# Side-chain replacements in a minibinder against a Flavobacterium PepSY-like protein

The starting design was a three-helix minibinder of 65 residues, set against a beta-lactamase-inhibitor-like PepSY-like domain-containing protein from Flavobacterium.

Target sequence: MKTTLKRTLLFVLFIYGFATQAQNDGASRIERNVPLVVIESFNAVFSAKDPVWFTRYQGKDNQELVYVAKFILGNRYCKSVYDFNGNQIVFAATVDYNELPEGARNYMKEMYPSFPIIEALMVTDNEKVVTYEIGIYIDNQYVVQVFSNDGDFIKNTKA

Starting binder: MSDLERVEEAKKKLRELFKEVDKTKLSEEDKEEVKRKIRVLLNVGAPDDLEVRVERIKKELEENS

The two are predicted to dock like this:
Amino acid sequence: MKTTLKRTLLFVLFIYGFATQAQNDGASRIERNVPLVVIESFNAVFSAKDPVWFTRYQGKDNQELVYVAKFILGNRYCKSVYDFNGNQIVFAATVDYNELPEGARNYMKEMYPSFPIIEALMVTDNEKVVTYEIGIYIDNQYVVQVFSNDGDFIKNTKA
Amino acid sequence: MSDLERVEEAKKKLRELFKEVDKTKLSEEDKEEVKRKIRVLLNVGAPDDLEVRVERIKKELEENS
């Protein structure tokens, strides 16, 4: 029977192409001129959290400018990403090792046993899709491993 | 300096600042809040973030020394 396996493989390939990466901070710059509509959108949810604002380009051909608020919330370091109209695109928060899906932990132990995890994030996009991002340094280059909510490896990216 | 070296240096500074918190004139509640912030930042992997946060904490501790 060919339909179930083929559909699963096709979905995995599409998911690989569409995940928004929260740890793509290598091209980010500190931003001092954040649009008022973006600030207002942030403050409507996260008032008085003392964010540091950054910009970066993302998306097709790096043409999409986004604004990133980085702030402490409770025991987590958070990122909230907005387009220039103030629409939230992604929310990410740090997680502890034990909060990662078992599949992601096992993948890192098998594939990168000698590399300390630098940052681990739970990432929620604007369609409520959850992924996990695990960052490590390989030869002084920051590399991110992306996993589905179920802990299945999706892709490596370079930041 | 590489990004990895910047992250490691910033985290080294955060650990030193953690040791200085109890020496300040901050209230016990504010001392615990600064310590909590440092523990959160030790899980951060972005050098620019860490360097900004190091400077903000250092300034707060200096102002309350």

The binder's helix 2 and the following loop lay across target strand residues Ile72 and Tyr77. Helix 3 met target Asp50, Val52, Phe54 and Lys70, while the binder's N-terminus reached target Tyr137 and Asn140.

All structures and outcomes here were computed, and no affinity was measured. Each variant carried several binder replacements and was compared with the baseline, the best design up to that point.

## 1. L41K, N43V and R53S

In helix 2, Leu41 rested on target Ile72 and Tyr77, and Asn43 grazed the target around Asp96. Arg53, in helix 3, formed a salt bridge with target Asp50. The variant was predicted to diminish binding greatly, and no reliable pose emerged. Placing a charge on a hydrophobic patch while removing the salt bridge may explain this.

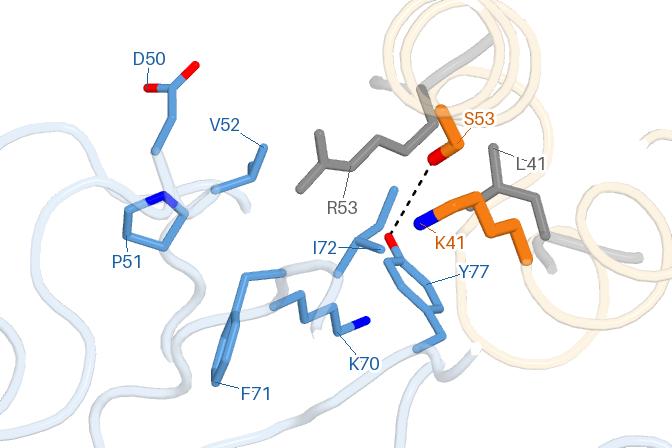
L41K and R53S near target Asp50, Ile72 and Tyr77, with old side chains gray, new ones orange and target residues blue. Each close-up shows one of several predicted models, with close polar atoms joined by dashes; the text follows the consensus of the predictions, so the two can differ.

## 2. L4R, V40D and N43S

Leu4, in helix 1, touched target Tyr137. Val40, in helix 2, sat against target Ile72, Asn75, Arg76 and Tyr77, with Asn43 at the margin. The result was a large predicted loss. The complex could not be modelled with confidence, perhaps because two nonpolar contact residues had become charged.

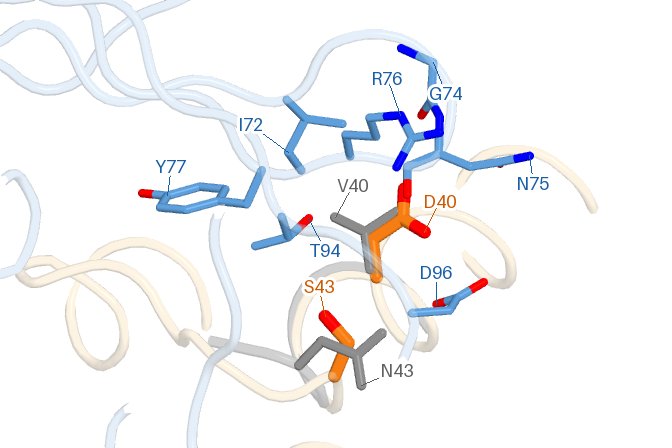
V40D and N43S overlaid on the earlier pose, near target Ile72, Tyr77 and Asp96.

## 3. K37N, L41M and R56S

Lys37 and Leu41 of helix 2 both leaned on target Ile72, and Arg56 of helix 3 paired with target Asp50. This variant was expected to be a much weaker binder, and its placement was uncertain. Asparagine offers less nonpolar surface than lysine, and serine cannot form the salt bridge, so either could have contributed.

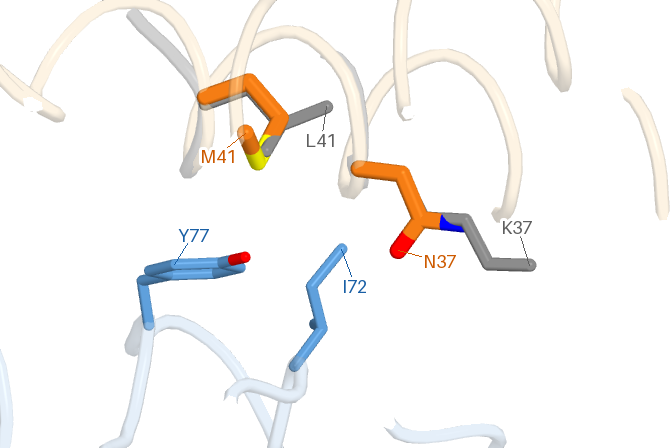
L41M and K37N overlaid on the earlier pose, beside target Ile72 and Tyr77.

## 4. R36K, V44Y and R53Y

Arg36, in helix 2, hydrogen-bonded to the backbone of target Gly74. Loop residue Val44 touched target Tyr77, and Arg53 bonded to target Asp50 and the Lys70 backbone. The replacements were predicted to impair binding severely. Tyr44 gained a hydrogen bond to target Glu119, and Tyr53 met target Val52 and Tyr77. These contacts apparently did not offset the loss of both arginines' bonds.

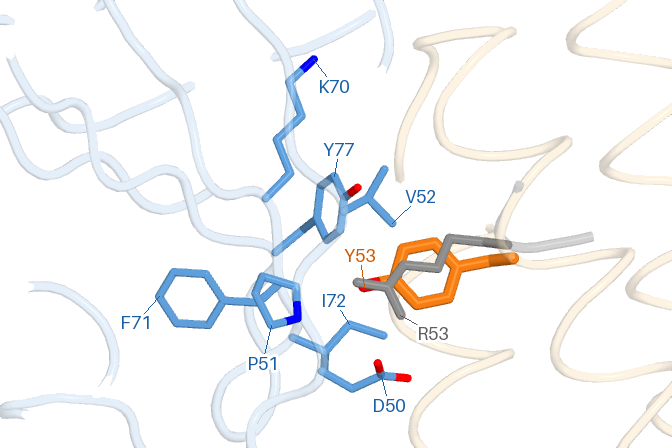
R53Y among target Asp50, Val52, Lys70 and Tyr77.

## 5. D3Y, D48I and R56H

Asp3, in helix 1, lay against target Tyr137. In helix 3, Asp48 brushed target Ser28 and Phe54, and Arg56 paired with target Asp50. The combination was predicted to be strongly deleterious and gave no dependable pose. Histidine, shorter and mostly uncharged, was probably a poor partner for the target aspartate.

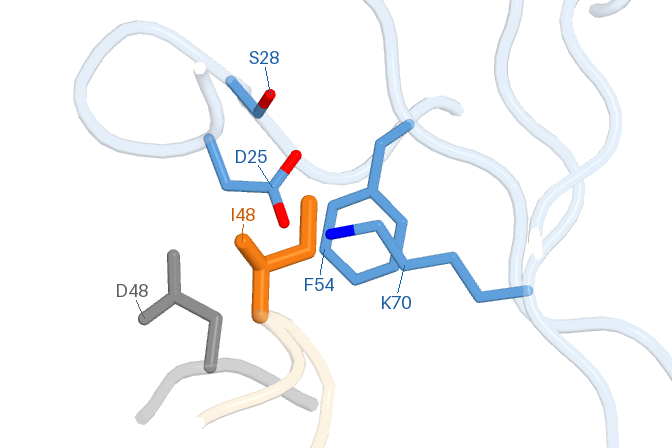
D48I overlaid on the earlier pose, near target Ser28, Phe54 and Lys70.

## 6. D3R, R36K and N43A

Asp3 contacted target Tyr137, Arg36 bonded to target Gly74, and Asn43 made only glancing contact. A large loss was predicted, with no settled pose. Lysine keeps arginine's charge but has fewer hydrogen-bond donors, which may have mattered alongside the charge reversal at binder position 3.

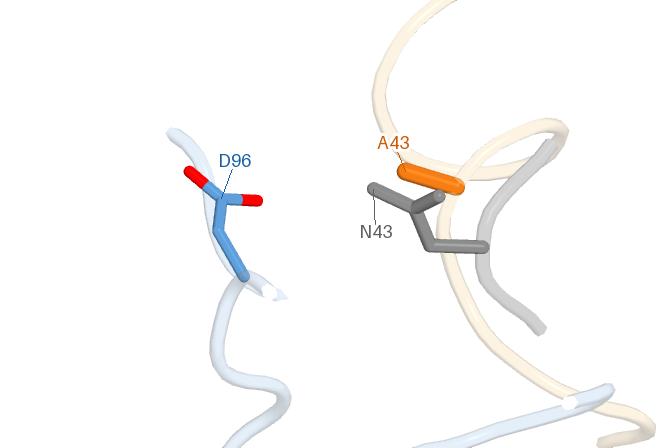
N43A overlaid on the earlier pose, near target Asp96.

## 7. L4I, K11Q and R56N

In helix 1, Leu4 sat on target Tyr137 and Lys11 skimmed target Ile118. Arg56 held its salt bridge to target Asp50. The variant was predicted to diminish binding sharply and could not be placed reliably. Removing that bridge was again a plausible cause.

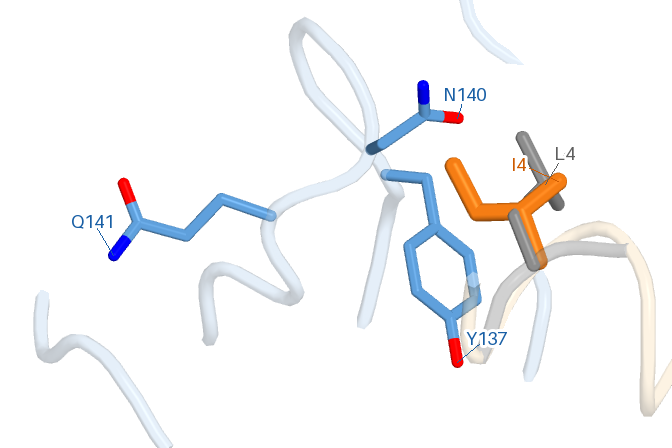
L4I overlaid on the earlier pose, beside target Tyr137, Asn140 and Gln141.

## 8. R36E, V40I and D49A

Arg36 bonded to target Gly74, and Val40 covered target Ile72 and Tyr77. Asp49, in helix 3, touched target Phe54, formed a salt bridge with target Lys70 and hydrogen-bonded to target Tyr77. This variant was expected to be a weaker binder. Ile40 kept valine's contacts, but Glu36 and Ala49 lost the polar bonds, and binder Leu41 came off target Ile72. The missing bonds were the likelier cost.

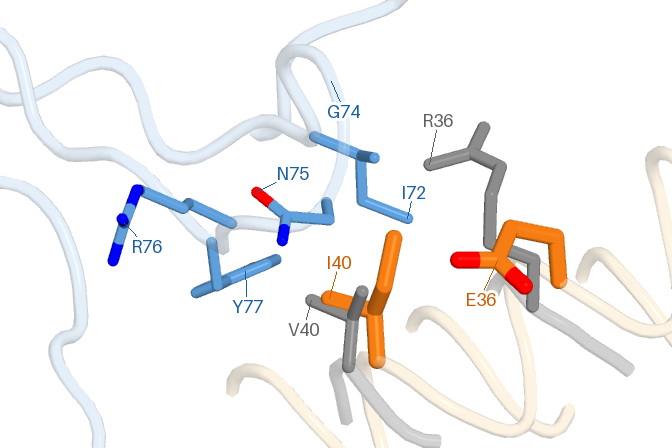
V40I and R36E beside target Ile72, Gly74, Asn75 and Tyr77.

## 9. R36E, P47M and D48T

Besides Arg36 and its bond to target Gly74, this variant altered Pro47 and Asp48 in helix 3, which grazed target Tyr137 and Phe54, respectively. Together they were predicted to impair binding greatly, leaving no trustworthy pose. Glutamate cannot donate arginine's hydrogen bond, and removing proline may have disturbed the start of the helix.

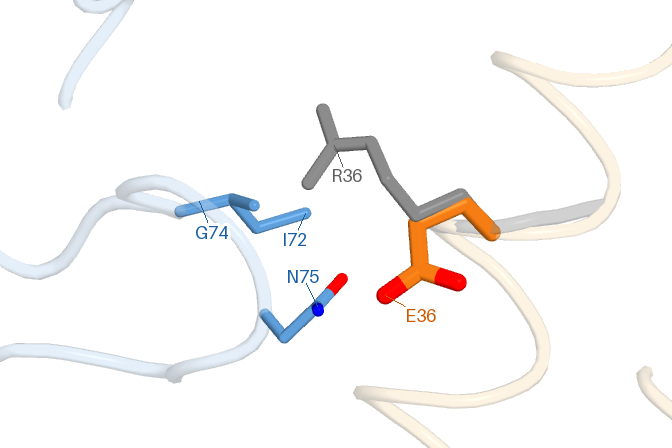
R36E overlaid on the earlier pose, near target Ile72, Gly74 and Asn75.

## 10. S2Y and R53W

Ser2, in the N-terminal loop, touched target Asn140, while Arg53 bonded to target Asp50 and the Lys70 backbone. The pair was predicted to boost binding greatly and became the baseline. Tyr2 reached target Tyr137, Tyr142 and Ala159. Trp53 spread over target Val52, Ile72 and Tyr77 and hydrogen-bonded to that tyrosine. Binder Arg56 gained target Val52, while Asp49 left target Phe54. The broad indole ring plausibly suited this nonpolar patch, reaching target Ile72 where Tyr53 had not, although either replacement could have helped.

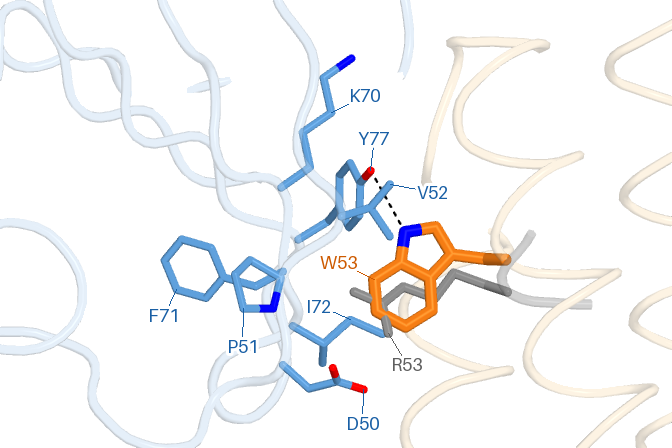
R53W among target Asp50, Val52, Ile72 and Tyr77.

## 11. V40D, L41T and R56Y

Val40 and Leu41 covered target Ile72 and Tyr77. Arg56, though near the positive target Arg29, paired with target Asp50 and bonded to the backbone there and at target Pro51. The predicted loss was large, and the pose was unresolved. Polar side chains on the hydrophobic patch and a missing salt bridge probably both hurt.

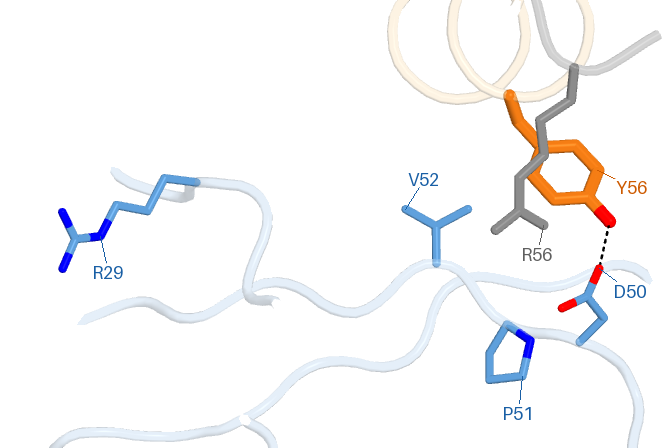
R56Y near target Arg29, Asp50, Pro51 and Val52.

## 12. R36F, V40Y and A46D

Arg36 lay against target Gly74 and Val40 against target Ile72 and Tyr77, while loop residue Ala46 had no lasting contact. These replacements were predicted to be highly deleterious. No convincing pose was found, possibly because two aromatic rings crowded the target's turn around Gly74.

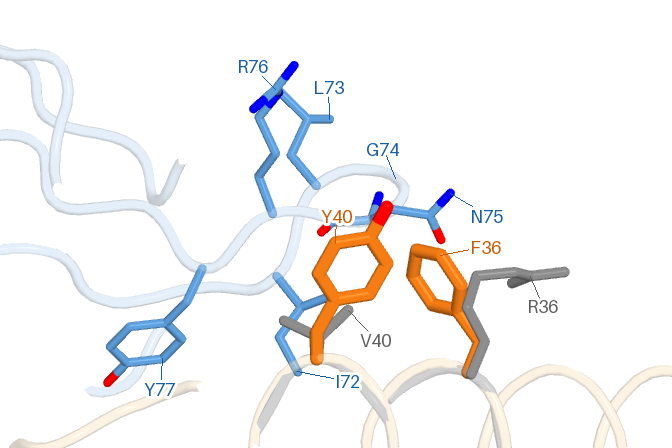
V40Y and R36F overlaid on the earlier pose, along target Ile72 to Tyr77.

## 13. L41F and V44M

Both Leu41 and Val44 touched target Tyr77, and Leu41 also met target Ile72. The variant was expected to be a far weaker binder. Met44 stayed on the tyrosine, but Phe41 lost it, and binder Trp53 left target Ile72. Both replacements were hydrophobic, which suggested that this patch also demanded a close fit.

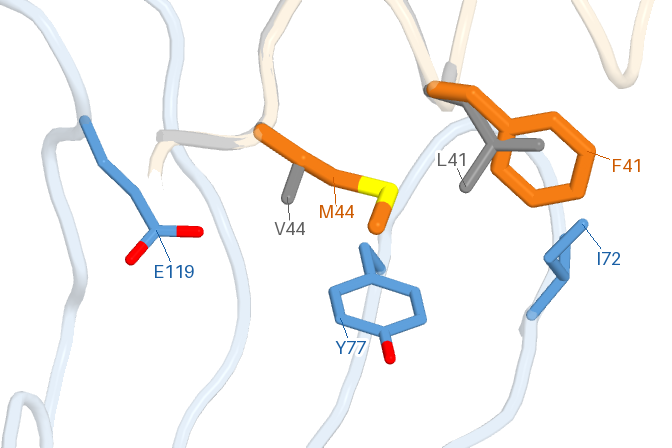
V44M and L41F beside target Ile72, Tyr77 and Glu119.

## 14. D3L, K37F and V44R

Asp3 made a backbone-mediated hydrogen bond with target Tyr137, Lys37 lay on target Ile72, and Val44 touched target Tyr77. The variant was predicted to diminish binding substantially. Leu3 and Phe37 packed against the same partners, and Arg44 paired with target Glu119 but approached the positive target Lys79. The binder shifted, taking Leu41 and Trp53 off target Ile72 and Asp49 off target Tyr77, which probably outweighed the new salt bridge.

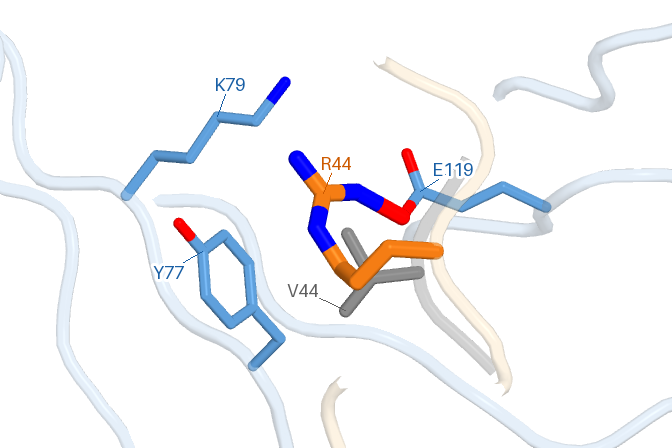
V44R near target Tyr77, Lys79 and Glu119.

## 15. Y2S, E33D and A46E

Tyr2 touched target Tyr137, Tyr142 and Ala159. Neither Glu33, in helix 2, nor Ala46 had a persistent contact. This variant was predicted to improve binding and became the baseline. The restored Ser2 only brushed target Asn140, and Asp33 stayed clear. Glu46 formed salt bridges with target Lys70 and Lys79 despite the nearby target Glu119, and binder Asp49 regained target Phe54. The bridges were the likeliest source of the gain. Tyr2 appeared dispensable, pointing toward Trp53 as the useful part of variant 10.

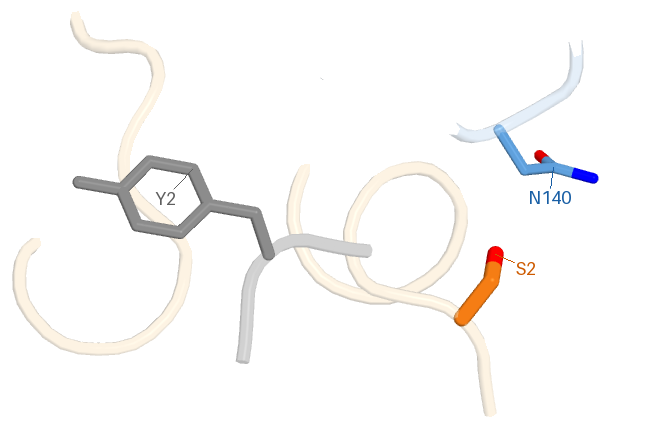
Y2S near target Asn140, with the earlier binder overlaid on the variant's pose.

## 16. D3Y and R56F

Asp3 rested on target Tyr137, while Arg56 bonded to target Asp50 and Pro51 and touched target Val52. A large predicted loss followed. Tyr3 added contact with target Tyr142, but Phe56 kept only the valine contact, and binder Asp49 left target Phe54. Aromatic packing apparently could not make up for arginine's polar bonds.

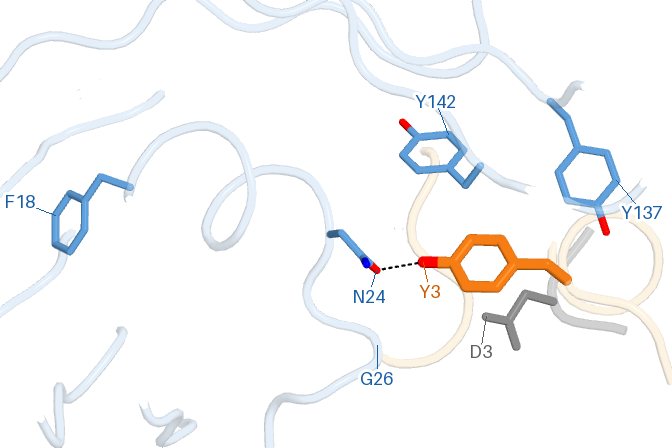
D3Y near target Phe18, Tyr137 and Tyr142.

## 17. L4K, V7I and V52L

In helix 1, Leu4 lay on target Tyr137 and Val7 grazed it. Binder Val52, in helix 3, touched target Ile30 and Val52. The set was predicted to impair binding. Lys4 and Ile7 both met the tyrosine, while binder Asp3 lost it. Leu52 traded target Ile30 for Arg29, and binder Glu46 neared the negative target Asp25. The bulkier side chains may have worsened the fit.

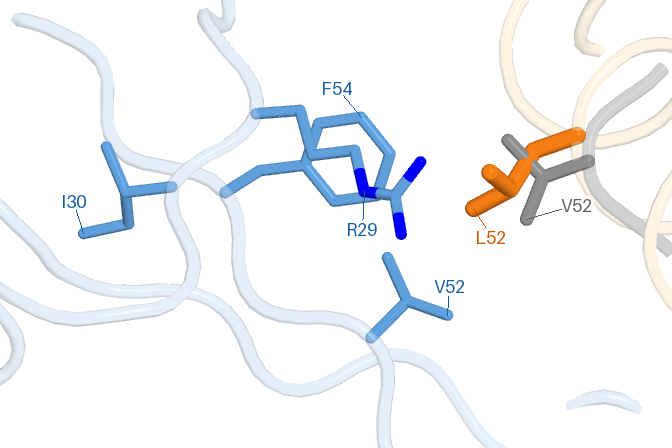
V52L beside target Arg29, Ile30, Val52 and Phe54.

## 18. S2T, L4A and L41A

Ser2 brushed target Asn140, Leu4 touched target Tyr137, and Leu41 spanned target Ile72 and Tyr77. The variant was expected to be a much weaker binder. Thr2 and Ala4 contacted the same partners, but Ala41 no longer held any steady contact. Binder Trp53 gained target Phe71, and Asp49 lost target Phe54. Uncovering the hydrophobic patch was probably the main cost.

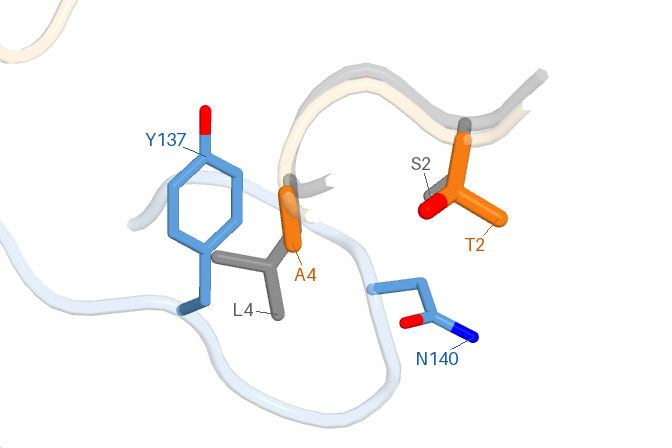
L4A and S2T beside target Tyr137 and Asn140.

## 19. V7A, V52A and E60R

Val7 skimmed target Tyr137, binder Val52 touched target Ile30 and Val52, and Glu60, in helix 3, had no stable contact. The combination was predicted to be beneficial and was kept. Ala52 met target Ile30 and Phe54, while Ala7 remained marginal and Arg60 stayed clear. Binder Asp3 gained backbone-mediated hydrogen bonds with target Asn140 and Tyr142. Binder Glu46 moved away from target Glu119, although Val40 lost target Arg76 and Asp49 lost target Phe54. Smaller side chains may have let the binder settle closer, consistent with variant 17.

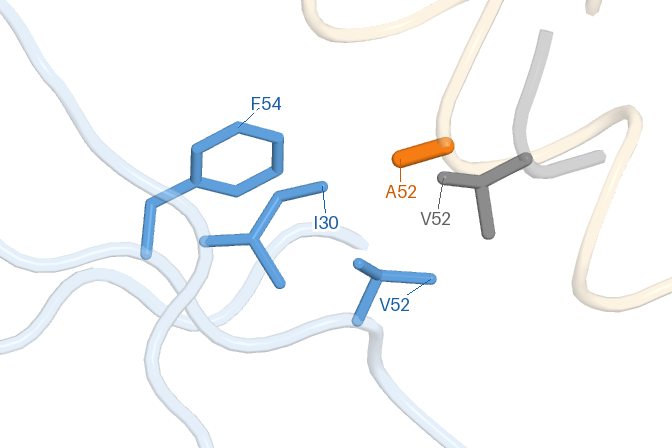
V52A beside target Ile30, Val52 and Phe54.

## The resulting design and the target's preferences

Variant 19 was the best overall, with a confidently modelled interface and a large predicted gain over the start. It carried V7A, E33D, A46E, V52A, R53W and E60R.

Final binder: MSDLERAEEAKKKLRELFKEVDKTKLSEEDKEDVKRKIRVLLNVGEPDDLEAWVERIKKRLEENS

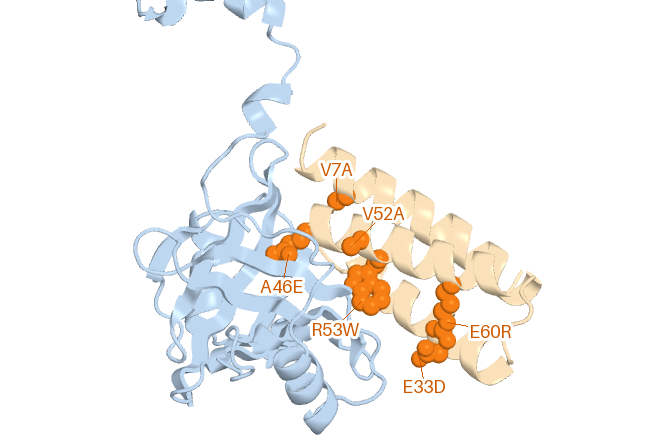
The final complex, with the target pale blue, the binder pale orange and side chains differing from the start as orange spheres.

No replacement was tested alone, so the preferences at each position remained inferences. The predictions favored covering target Ile72 and Tyr77 with closely fitting nonpolar side chains: binder Val40, Leu41, Val44 and Trp53, helped by the aliphatic stem of Lys37.

Around this core, they favored acidic binder residues at 46, facing target Lys70 and Lys79, and at 49, facing target Lys70 and Tyr77. Arginine was preferred at binder position 56 for target Asp50, and at 36 for the target Gly74 backbone. They also favored small residues at binder positions 7 and 52, and keeping binder Asp3 and Leu4 along target Tyr137 to Tyr142.

The changes to avoid, by these predictions, were charge or extra bulk at binder positions 40, 41 and 44, a shorter side chain at 41, and any of the tested substitutes for Arg36 or Arg56.